Scientist: What surface does this nanobody cover? Its target is a DUF1877 family protein from Actinomycetes.

The target sequence is: MSFHMHLRATTSKEAPQDFSSLLDFMWTAWEEHQQEYTAGIADSIEKDFGHVHELYTMGADQGDATNAALPIFGGRHIHSPTKDEPPFVILNPAEVRGVAEFLRTVSFDERWQIVGTELSKPYIGWEDKNAARNVFLGYHNDLRTFYGRAALAGHSVIKAFWY

The starting nanobody is: QVQLVESGGGLVQPGGSLRLSCAASGFSSSAYLDTWVRQAPGKGPEWIATIGSSGNKKYADSTKGRFTISRDNAKNTLYLQMTSLKPEDTALYYCARWVLDFERGTVKEYRGPGTQVTVSS

Here is the predicted structure of the unmutated complex.
């Protein structure tokens, strides 16, 4: 059992701004998981979201505000009062547009040539390496579609890290 | 720097009880989850239980009701209380910690070496 990342675009221009409101908002999306796909909300990125982040940032520390860091970990953190849980992470509409442009223009193939061997290590053999590439390409395409839709709608995006 | 070390395994008769400990040191992240995993000879790893940094718990169906995960934050120690042990519970038990580091943008799993539990007459 590991962390999962969930993303939800808001249906309004303003996201909830406190932890309890975000929890309610994201819990509703969790209960409607099948409908999130139909509404253009991406499915969870299971244990691999840290590696997807590495694919976009190329392993360099670029800080939370760079467009390469925003799809996964970057954004504004909303912590629980005790800070004992993962924060919710919010991207405002301008940040969502920046992420959408980054995902539209970045070359998956160029980045995979540089980091793909490291990201494929849990997969054994050349057939398993091609399978790993397809999994990560799928995550990339799903994120590009999700963020592209949210950007066109002028939405904020909320990210949750649950288990 | 970071370390997880299990203890408390051993030989126990069917129906018996054991308490496993996992001492954690060197960790600084506030967003993590701790797990117990077991691996019997010739089998793949089997997830047993999870406790998050906030104390939320989840259990596998195979051991639900018999095994209890807990954590002592003051001692930085994770526990697995096992009761009503059966021969099929014989395995290497190890703890793992998944750490989210939002500053560095990483998700990492750390594992201990494990402690052997043998349930036999």
């Amino acid at each position: 059992m590991s962390f999962h990342m969930h993303l939800r675009a808001t249906t309004s221009k303003e996201a909830p701004q406190d932890f309890s409101s975000l929890l309610d908002f994201m819990w509703t999306a969790w209960e409607e998981h099948q409908q999130e796909y139909t509404a253009g909300i991406a499915d969870s990125i299971e244990k691999d979201f840290g590696h997807v982040h590495e694919l976009y940032t190329m392993g360099a520390d670029q800080g939370d505000a760079t467009n390469a860091a925003l799809p996964i970990f970057g954004g504004r953190h909303i912590h629980s009062p005790t800070k004992d849980e993962p924060p919710f992470v919010i991207l405002n509409p301008a940040e969502v547009r920046g992420v959408a442009e980054f995902l539209r223009t970045v070359s998956f193939d160029e980045r995979w040539q540089i980091v793909g061997t490291e990201l494929s290590k849990p997969y054994i053999g050349w057939e398993d390496k091609n399978a790993a590439r397809n999994v990560f390409l799928g995550y990339h395409n799903d994120l590009r579609t999700f963020y592209g839709r949210a950007a066109l709608a002028g939405h904020s995006v909320i990210k949750a890290f649950w288990y | 720097q970071v370390q997880l070390v299990e203890s408390g395994g051993g030989l126990v008769q069917p129906g018996g009880s054991l308490r496993l400990s996992c001492a954690a040191s060197g960790f600084s992240s506030s967003a993590y989850l701790d797990t117990w995993v077991r691996q019997a000879p010739g089998k793949g790893p089997e997830w047993i239980a999870t406790i998050g940094s906030s104390g939320n718990k989840k259990y596998a169906d195979s051991t639900k009701g018999r095994f209890t995960i807990s954590r002592d934050n003051a001692k930085n120690t994770l526990y697995l209380q096992m009761t009503s042990l059966k021969p099929e519970d014989t395995a290497l038990y190890y703890c793992a910690r998944w750490v989210l580091d939002f500053e560095r943008g990483t998700v990492k799993e750390y594992r201990g070496p494990g402690t052997q539990v043998t349930v036999s007459s």

Colleague: It covers a largely hydrophobic patch formed by the target's Phe3, Phe49, Phe73 and Phe161. Alongside lie both ends of the target chain, Met1 and Tyr163, and a loop carrying Asp84, Glu85, Pro86 and Pro87. The binder's CDR3 lies over the phenylalanines, CDR2 meets Tyr163 and the loop's acidic part, and CDR1 reaches Pro86 and the chain ends. Numbering runs sequentially along each chain, without an antibody scheme. All the structures and binding effects we discuss are computed, not measured.

Scientist: Each variant builds on the best design so far, which we call the reference. What does S53H do in CDR2?

Colleague: It ranks lower than the starting design. The binder's Ser53 hydrogen bonds to the backbone of target Asp84, whereas the histidine variant cannot be placed reliably. A bulky ring may fit poorly there.

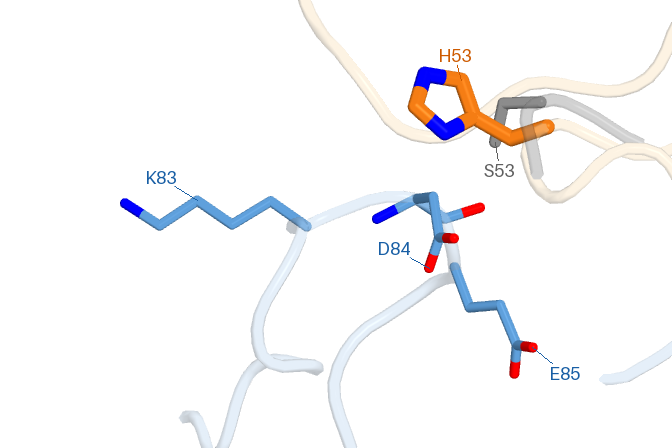
S53H is shown near target Lys83, Asp84 and Glu85, with the old side chain gray, the new one orange and target residues blue. Here and below, any dashes link polar atoms that lie close in one sampled model; only those that persist from model to model count as bonds in the text.

Scientist: And N56S, in the same loop?

Colleague: Predicted binding is far weaker. The binder's Asn56 only grazes target Tyr163, and the variant has no dependable pose, so the contacts leave this large drop unexplained.

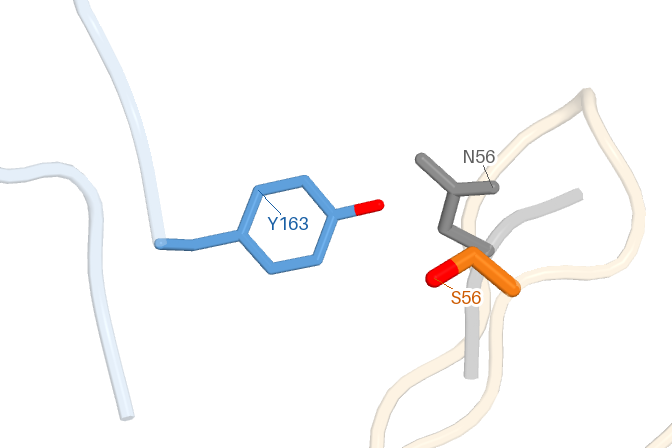
N56S is shown beside target Tyr163, with the variant laid onto the earlier design's pose.

Scientist: What about V107L in CDR3?

Colleague: It ranks higher and becomes the reference. Valine rests against target Phe49, Gly50 and Phe73; leucine keeps Phe49 and trades the others for Phe3 and Lys47. The longer hydrophobic side chain probably suits this patch better, although binder Gly52 loses a backbone hydrogen bond to target Tyr163.

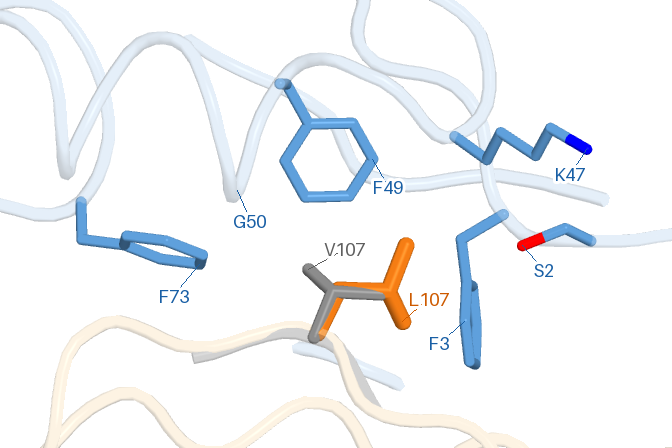
V107L is shown among target Phe3, Lys47, Phe49, Gly50 and Phe73.

Scientist: How does L33F in CDR1 fare together with G105M in CDR3?

Colleague: The calculation strongly disfavors the pair. Binder Leu33 nestles against target Ser2, Phe3 and Tyr163, while binder Gly105 skims target Gly50, His53 and Phe73. With both enlarged, no trustworthy pose emerges. Crowding is plausible, but neither replacement can be singled out.

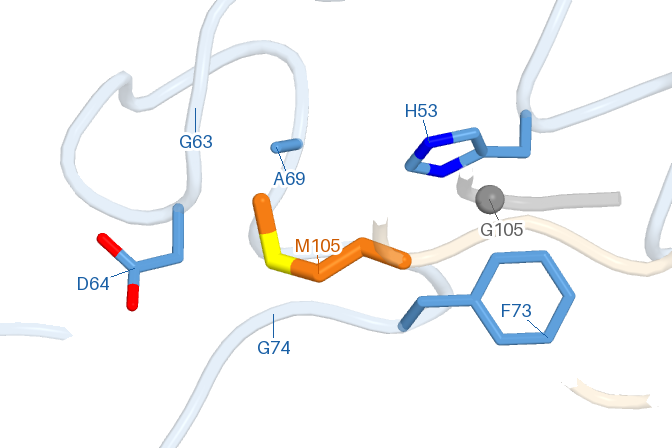
G105M is shown with target residues including His53 and Phe73.

Scientist: What happens with S54R in CDR2?

Colleague: It is predicted to bind more weakly. Arginine forms a salt bridge with target Glu85, and binder Asn56 gains a hydrogen bond to target Tyr163, but serine's backbone-to-backbone bond with target Asp84 disappears. The charge pair may not repay that loss.

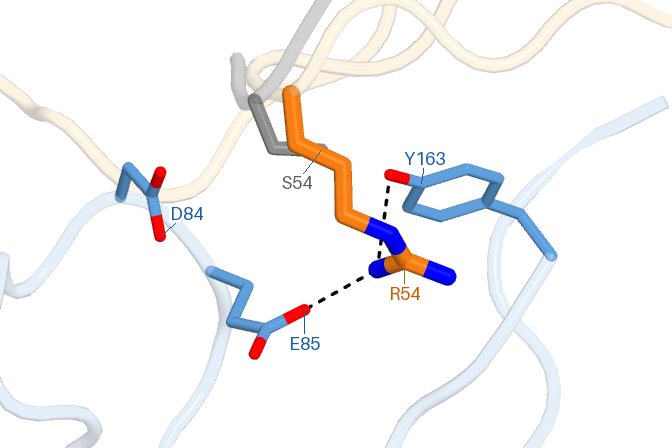
S54R is shown with target Asp84, Glu85 and Tyr163.

Scientist: And nearby, G52N?

Colleague: That variant ranks far lower. Binder Gly52 just brushes target Tyr163, and with asparagine the binding geometry is uncertain. The loop may need glycine's small size or backbone freedom.

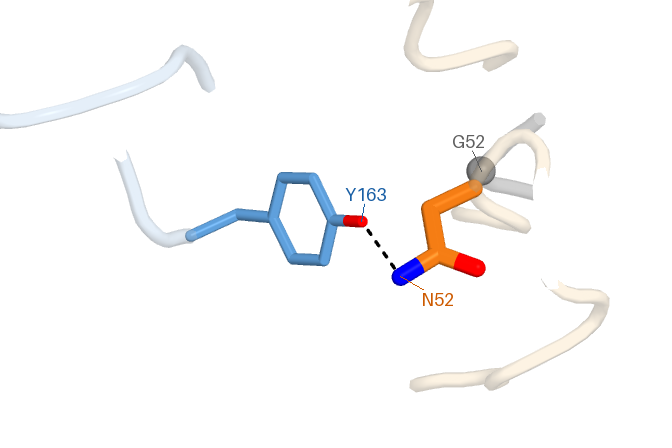
G52N is shown next to target Tyr163.

Scientist: What does W98E do in CDR3?

Colleague: It is predicted to stabilize the complex, and joins V107L in the reference. Tryptophan touches target Ser2 and hydrogen bonds to the Met1 backbone. Glutamate stays against Ser2 and hydrogen bonds to it and to the Phe3 backbone, while binder Asn56 gains a backbone bond to target Tyr163. A carboxylate accepts hydrogen bonds well, which likely suits the donors at the target's N-terminus.

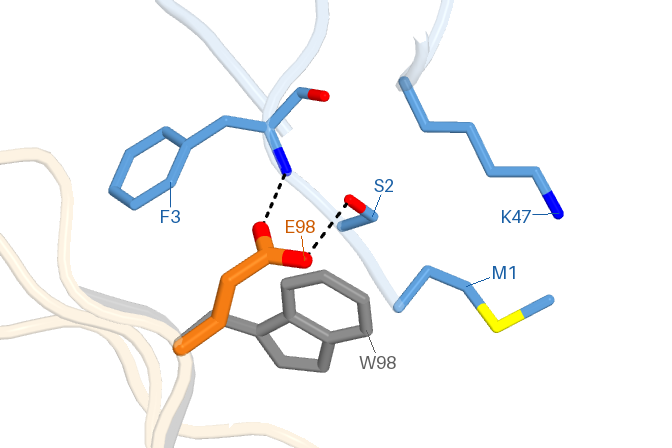
W98E is shown with target Met1, Ser2, Phe3 and Lys47.

Scientist: Suppose L33I in CDR1 is combined with S53P in CDR2.

Colleague: Predicted binding is weaker. Isoleucine retains leucine's partners, and proline exchanges serine's bond to target Asp84 for contact with Phe3, Pro86 and Tyr163. Binder Ser54 switches its hydrogen bonding from target Asp84 to Tyr163, and binder Asn56 and Lys58 lose their bonds to that tyrosine. This rearrangement may be the cost, though the pair alone cannot say which replacement causes it.

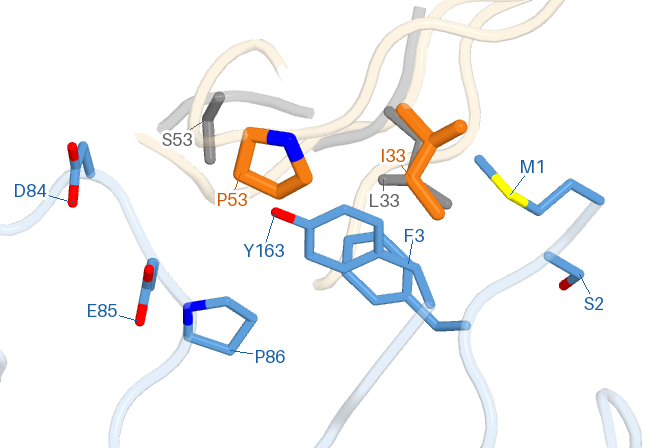
L33I and S53P are shown with target Ser2, Phe3, Asp84, Pro86 and Tyr163.

Scientist: How about A31Y in CDR1?

Colleague: It ranks about the same, so the reference stands. Alanine touches only target Pro86, while tyrosine spreads across Glu85, Pro86 and Pro87. Losses elsewhere may cancel the added packing, including binder Ser54's bond to target Asp84 and binder Trp47's contact with target Met1.

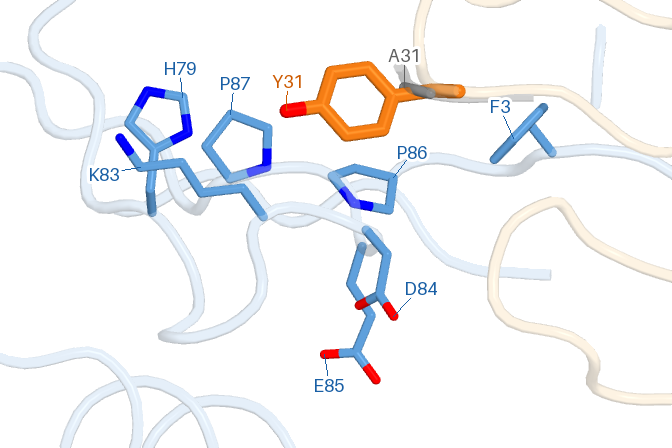
A31Y is shown along target Glu85, Pro86 and Pro87.

Scientist: And F102L in CDR3?

Colleague: It is disfavored by the calculation. Phenylalanine lies against target Phe73, His77, Pro87, Val89 and Phe161, and leucine no longer reaches His77 or Val89. Binder Lys58 also lets go of target Tyr163. The broad ring seems to fill this site better.

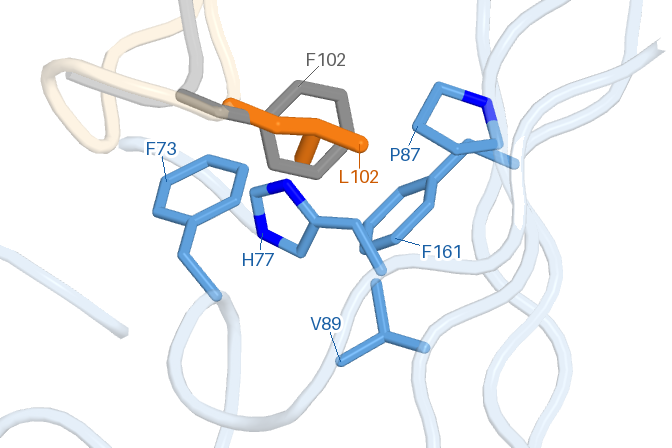
F102L is shown amid target Phe73, His77, Pro87, Val89 and Phe161.

Scientist: What comes of S30G in CDR1?

Colleague: Predicted binding is essentially unchanged, and serine stays. It only skirts target Lys83 and Asp84, and glycine makes no lasting contact, so there is probably little to lose.

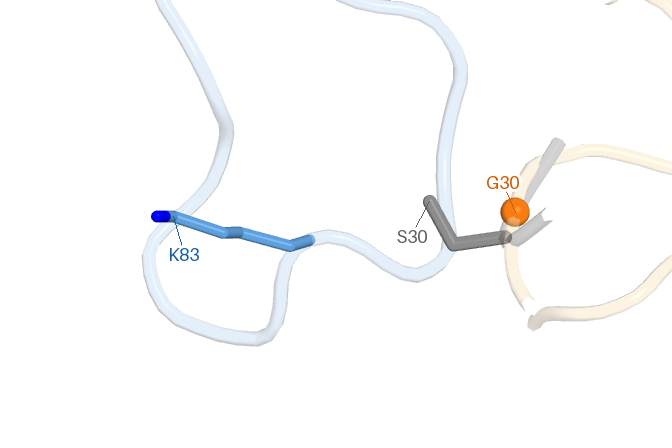
S30G is shown near target Lys83.

Scientist: What about N56I with K58V, both in CDR2?

Colleague: Together they are predicted to destabilize the complex. Both original residues touch target Tyr163 and hydrogen bond with it. Isoleucine hardly reaches it, and valine meets target Met1 instead. The target's C-terminus appears to prefer polar partners here, though the replacements' effects cannot be separated.

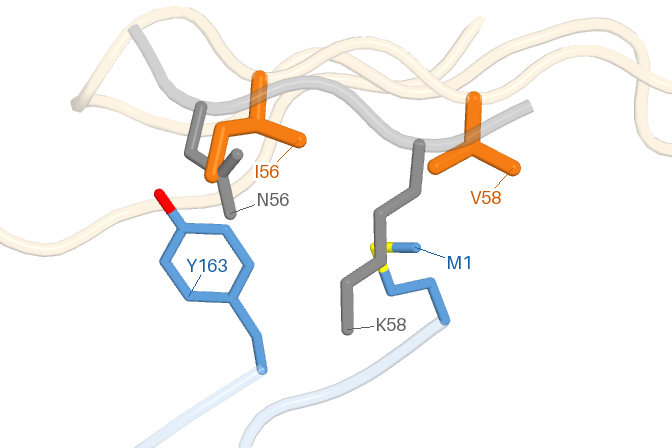
N56I and K58V are shown with target Met1 and Tyr163.

Scientist: And L33I by itself?

Colleague: It ranks level with the reference, which keeps leucine. Both isomers contact target Ser2, Phe3 and Tyr163, and isoleucine adds Met1. This suggests that the earlier drop with L33I and S53P involves the proline, alone or in combination.

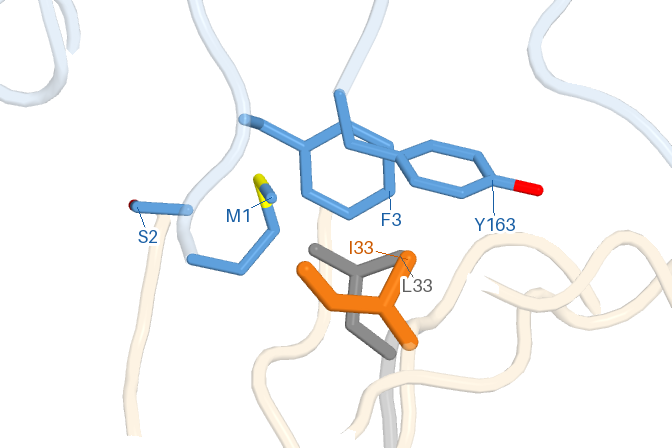
L33I is shown with target Met1, Ser2, Phe3 and Tyr163.

Scientist: How does G52Y in CDR2 do alongside L100W in CDR3?

Colleague: The variant is predicted to bind much more weakly. Tyrosine leans on target Tyr163, where glycine makes a backbone hydrogen bond in the current reference. Tryptophan gains target Pro87 but gives up leucine's contacts with Phe3 and Phe49. The binder shifts, and CDR2 loses its bonds to target Asp84. Extra bulk at either position could be responsible.

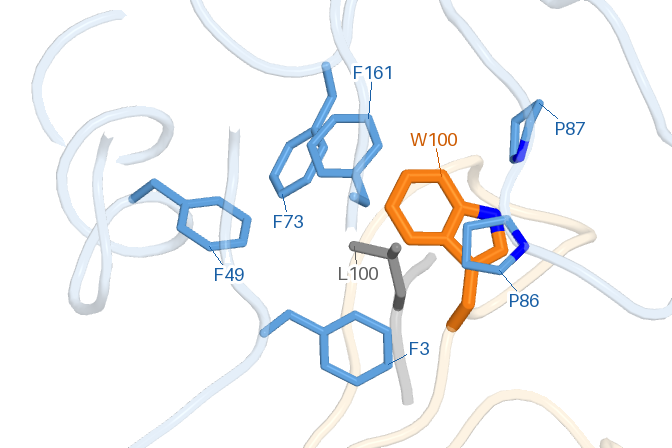
L100W is shown among target Phe3, Phe49, Phe73, Pro86, Pro87 and Phe161.

Scientist: What if A31Y and S53P come together?

Colleague: The calculation favors the pair, and both enter the reference. Tyrosine extends from target Pro86 to Glu85 and Pro87. Proline gives up serine's bond to target Asp84 and settles against Phe3 and Tyr163, as prolines often do with aromatic rings. Binder Ser54 keeps its backbone bond to target Asp84, which it loses in the earlier variants carrying either replacement. Since A31Y alone is neutral and S53P with L33I ranks lower, the benefit appears to depend on the combination.

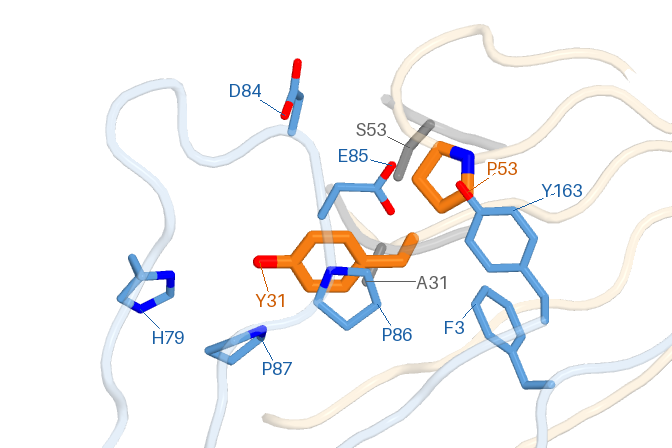
A31Y and S53P are shown with target Phe3, Asp84, Glu85, Pro86, Pro87 and Tyr163.

Scientist: From there, what does Y31F do?

Colleague: The ranking hardly moves, and tyrosine remains. Phenylalanine covers the same target residues and also Asp84, suggesting that the hydroxyl contributes little.

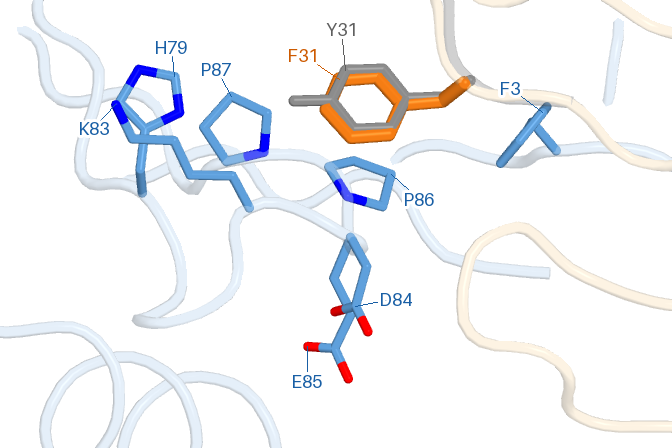
Y31F is shown along target Asp84, Glu85, Pro86 and Pro87.

Scientist: And P53A?

Colleague: Predicted binding weakens. Alanine loses proline's contacts with target Phe3 and Tyr163 and only grazes Asp84, to which binder Ser54 no longer makes its backbone bond. In this setting, proline probably supplies both packing and a useful loop shape.

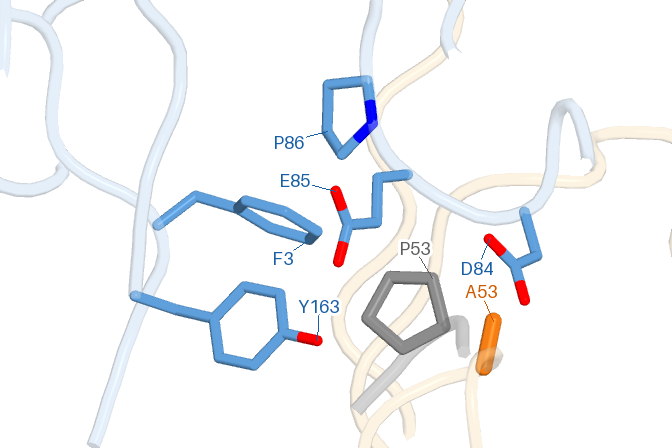
P53A is shown with target Phe3, Asp84 and Tyr163.

Scientist: What about N56D in CDR2?

Colleague: The calculation has no clear preference, so asparagine stays. Aspartate likewise touches target Tyr163 and hydrogen bonds to it. Their shared shape and ability to accept hydrogen bonds may matter more than charge.

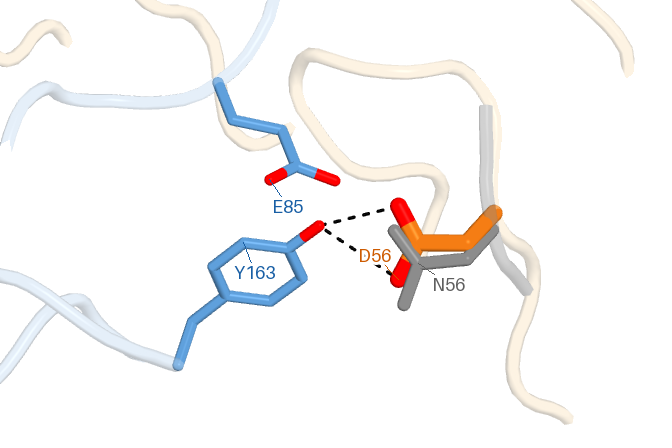
N56D is shown with target Glu85 and Tyr163.

Scientist: Which design is best overall?

Colleague: The one carrying A31Y, S53P, W98E and V107L. It ranks far higher than the start, and its interface is predicted with confidence.

Its sequence is: QVQLVESGGGLVQPGGSLRLSCAASGFSSSYYLDTWVRQAPGKGPEWIATIGPSGNKKYADSTKGRFTISRDNAKNTLYLQMTSLKPEDTALYYCAREVLDFERGTLKEYRGPGTQVTVSS

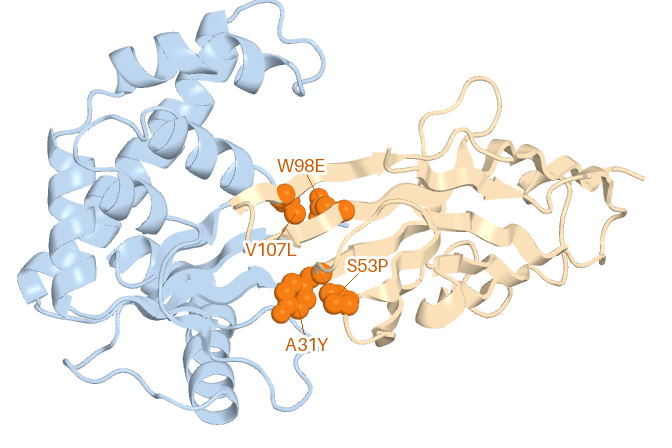
The whole final complex is shown with the target pale blue, the binder pale orange and the side chains that differ from the start as orange spheres.

Scientist: So what does this target want from a binder?

Colleague: The predictions favor hydrophobic CDR3 side chains over the target's phenylalanines: leucine at binder positions 100 and 107, and phenylalanine at 102. Beside them, they favor glutamate at 98, hydrogen bonding to target Ser2 and the Phe3 backbone. Either leucine or isoleucine at binder position 33 bridges the target's chain ends.

They also favor proline at binder position 53, against target Phe3 and Tyr163, when an aromatic ring at 31 covers the target loop around Pro86. The rest of CDR2 does best with glycine at 52, serine at 54 holding the backbone of target Asp84, and polar partners for target Tyr163: asparagine or aspartate at 56, with lysine at 58.

They disfavor enlarging binder Gly52, shrinking Phe102, or placing histidine or alanine at 53, arginine at 54 or serine at 56. Bulk at 33, 100 and 105, and hydrophobic residues at 56 and 58, are also suspect, though that evidence comes only from paired replacements. Around CDR2, the predictions favor added packing when the backbone bond to target Asp84 survives.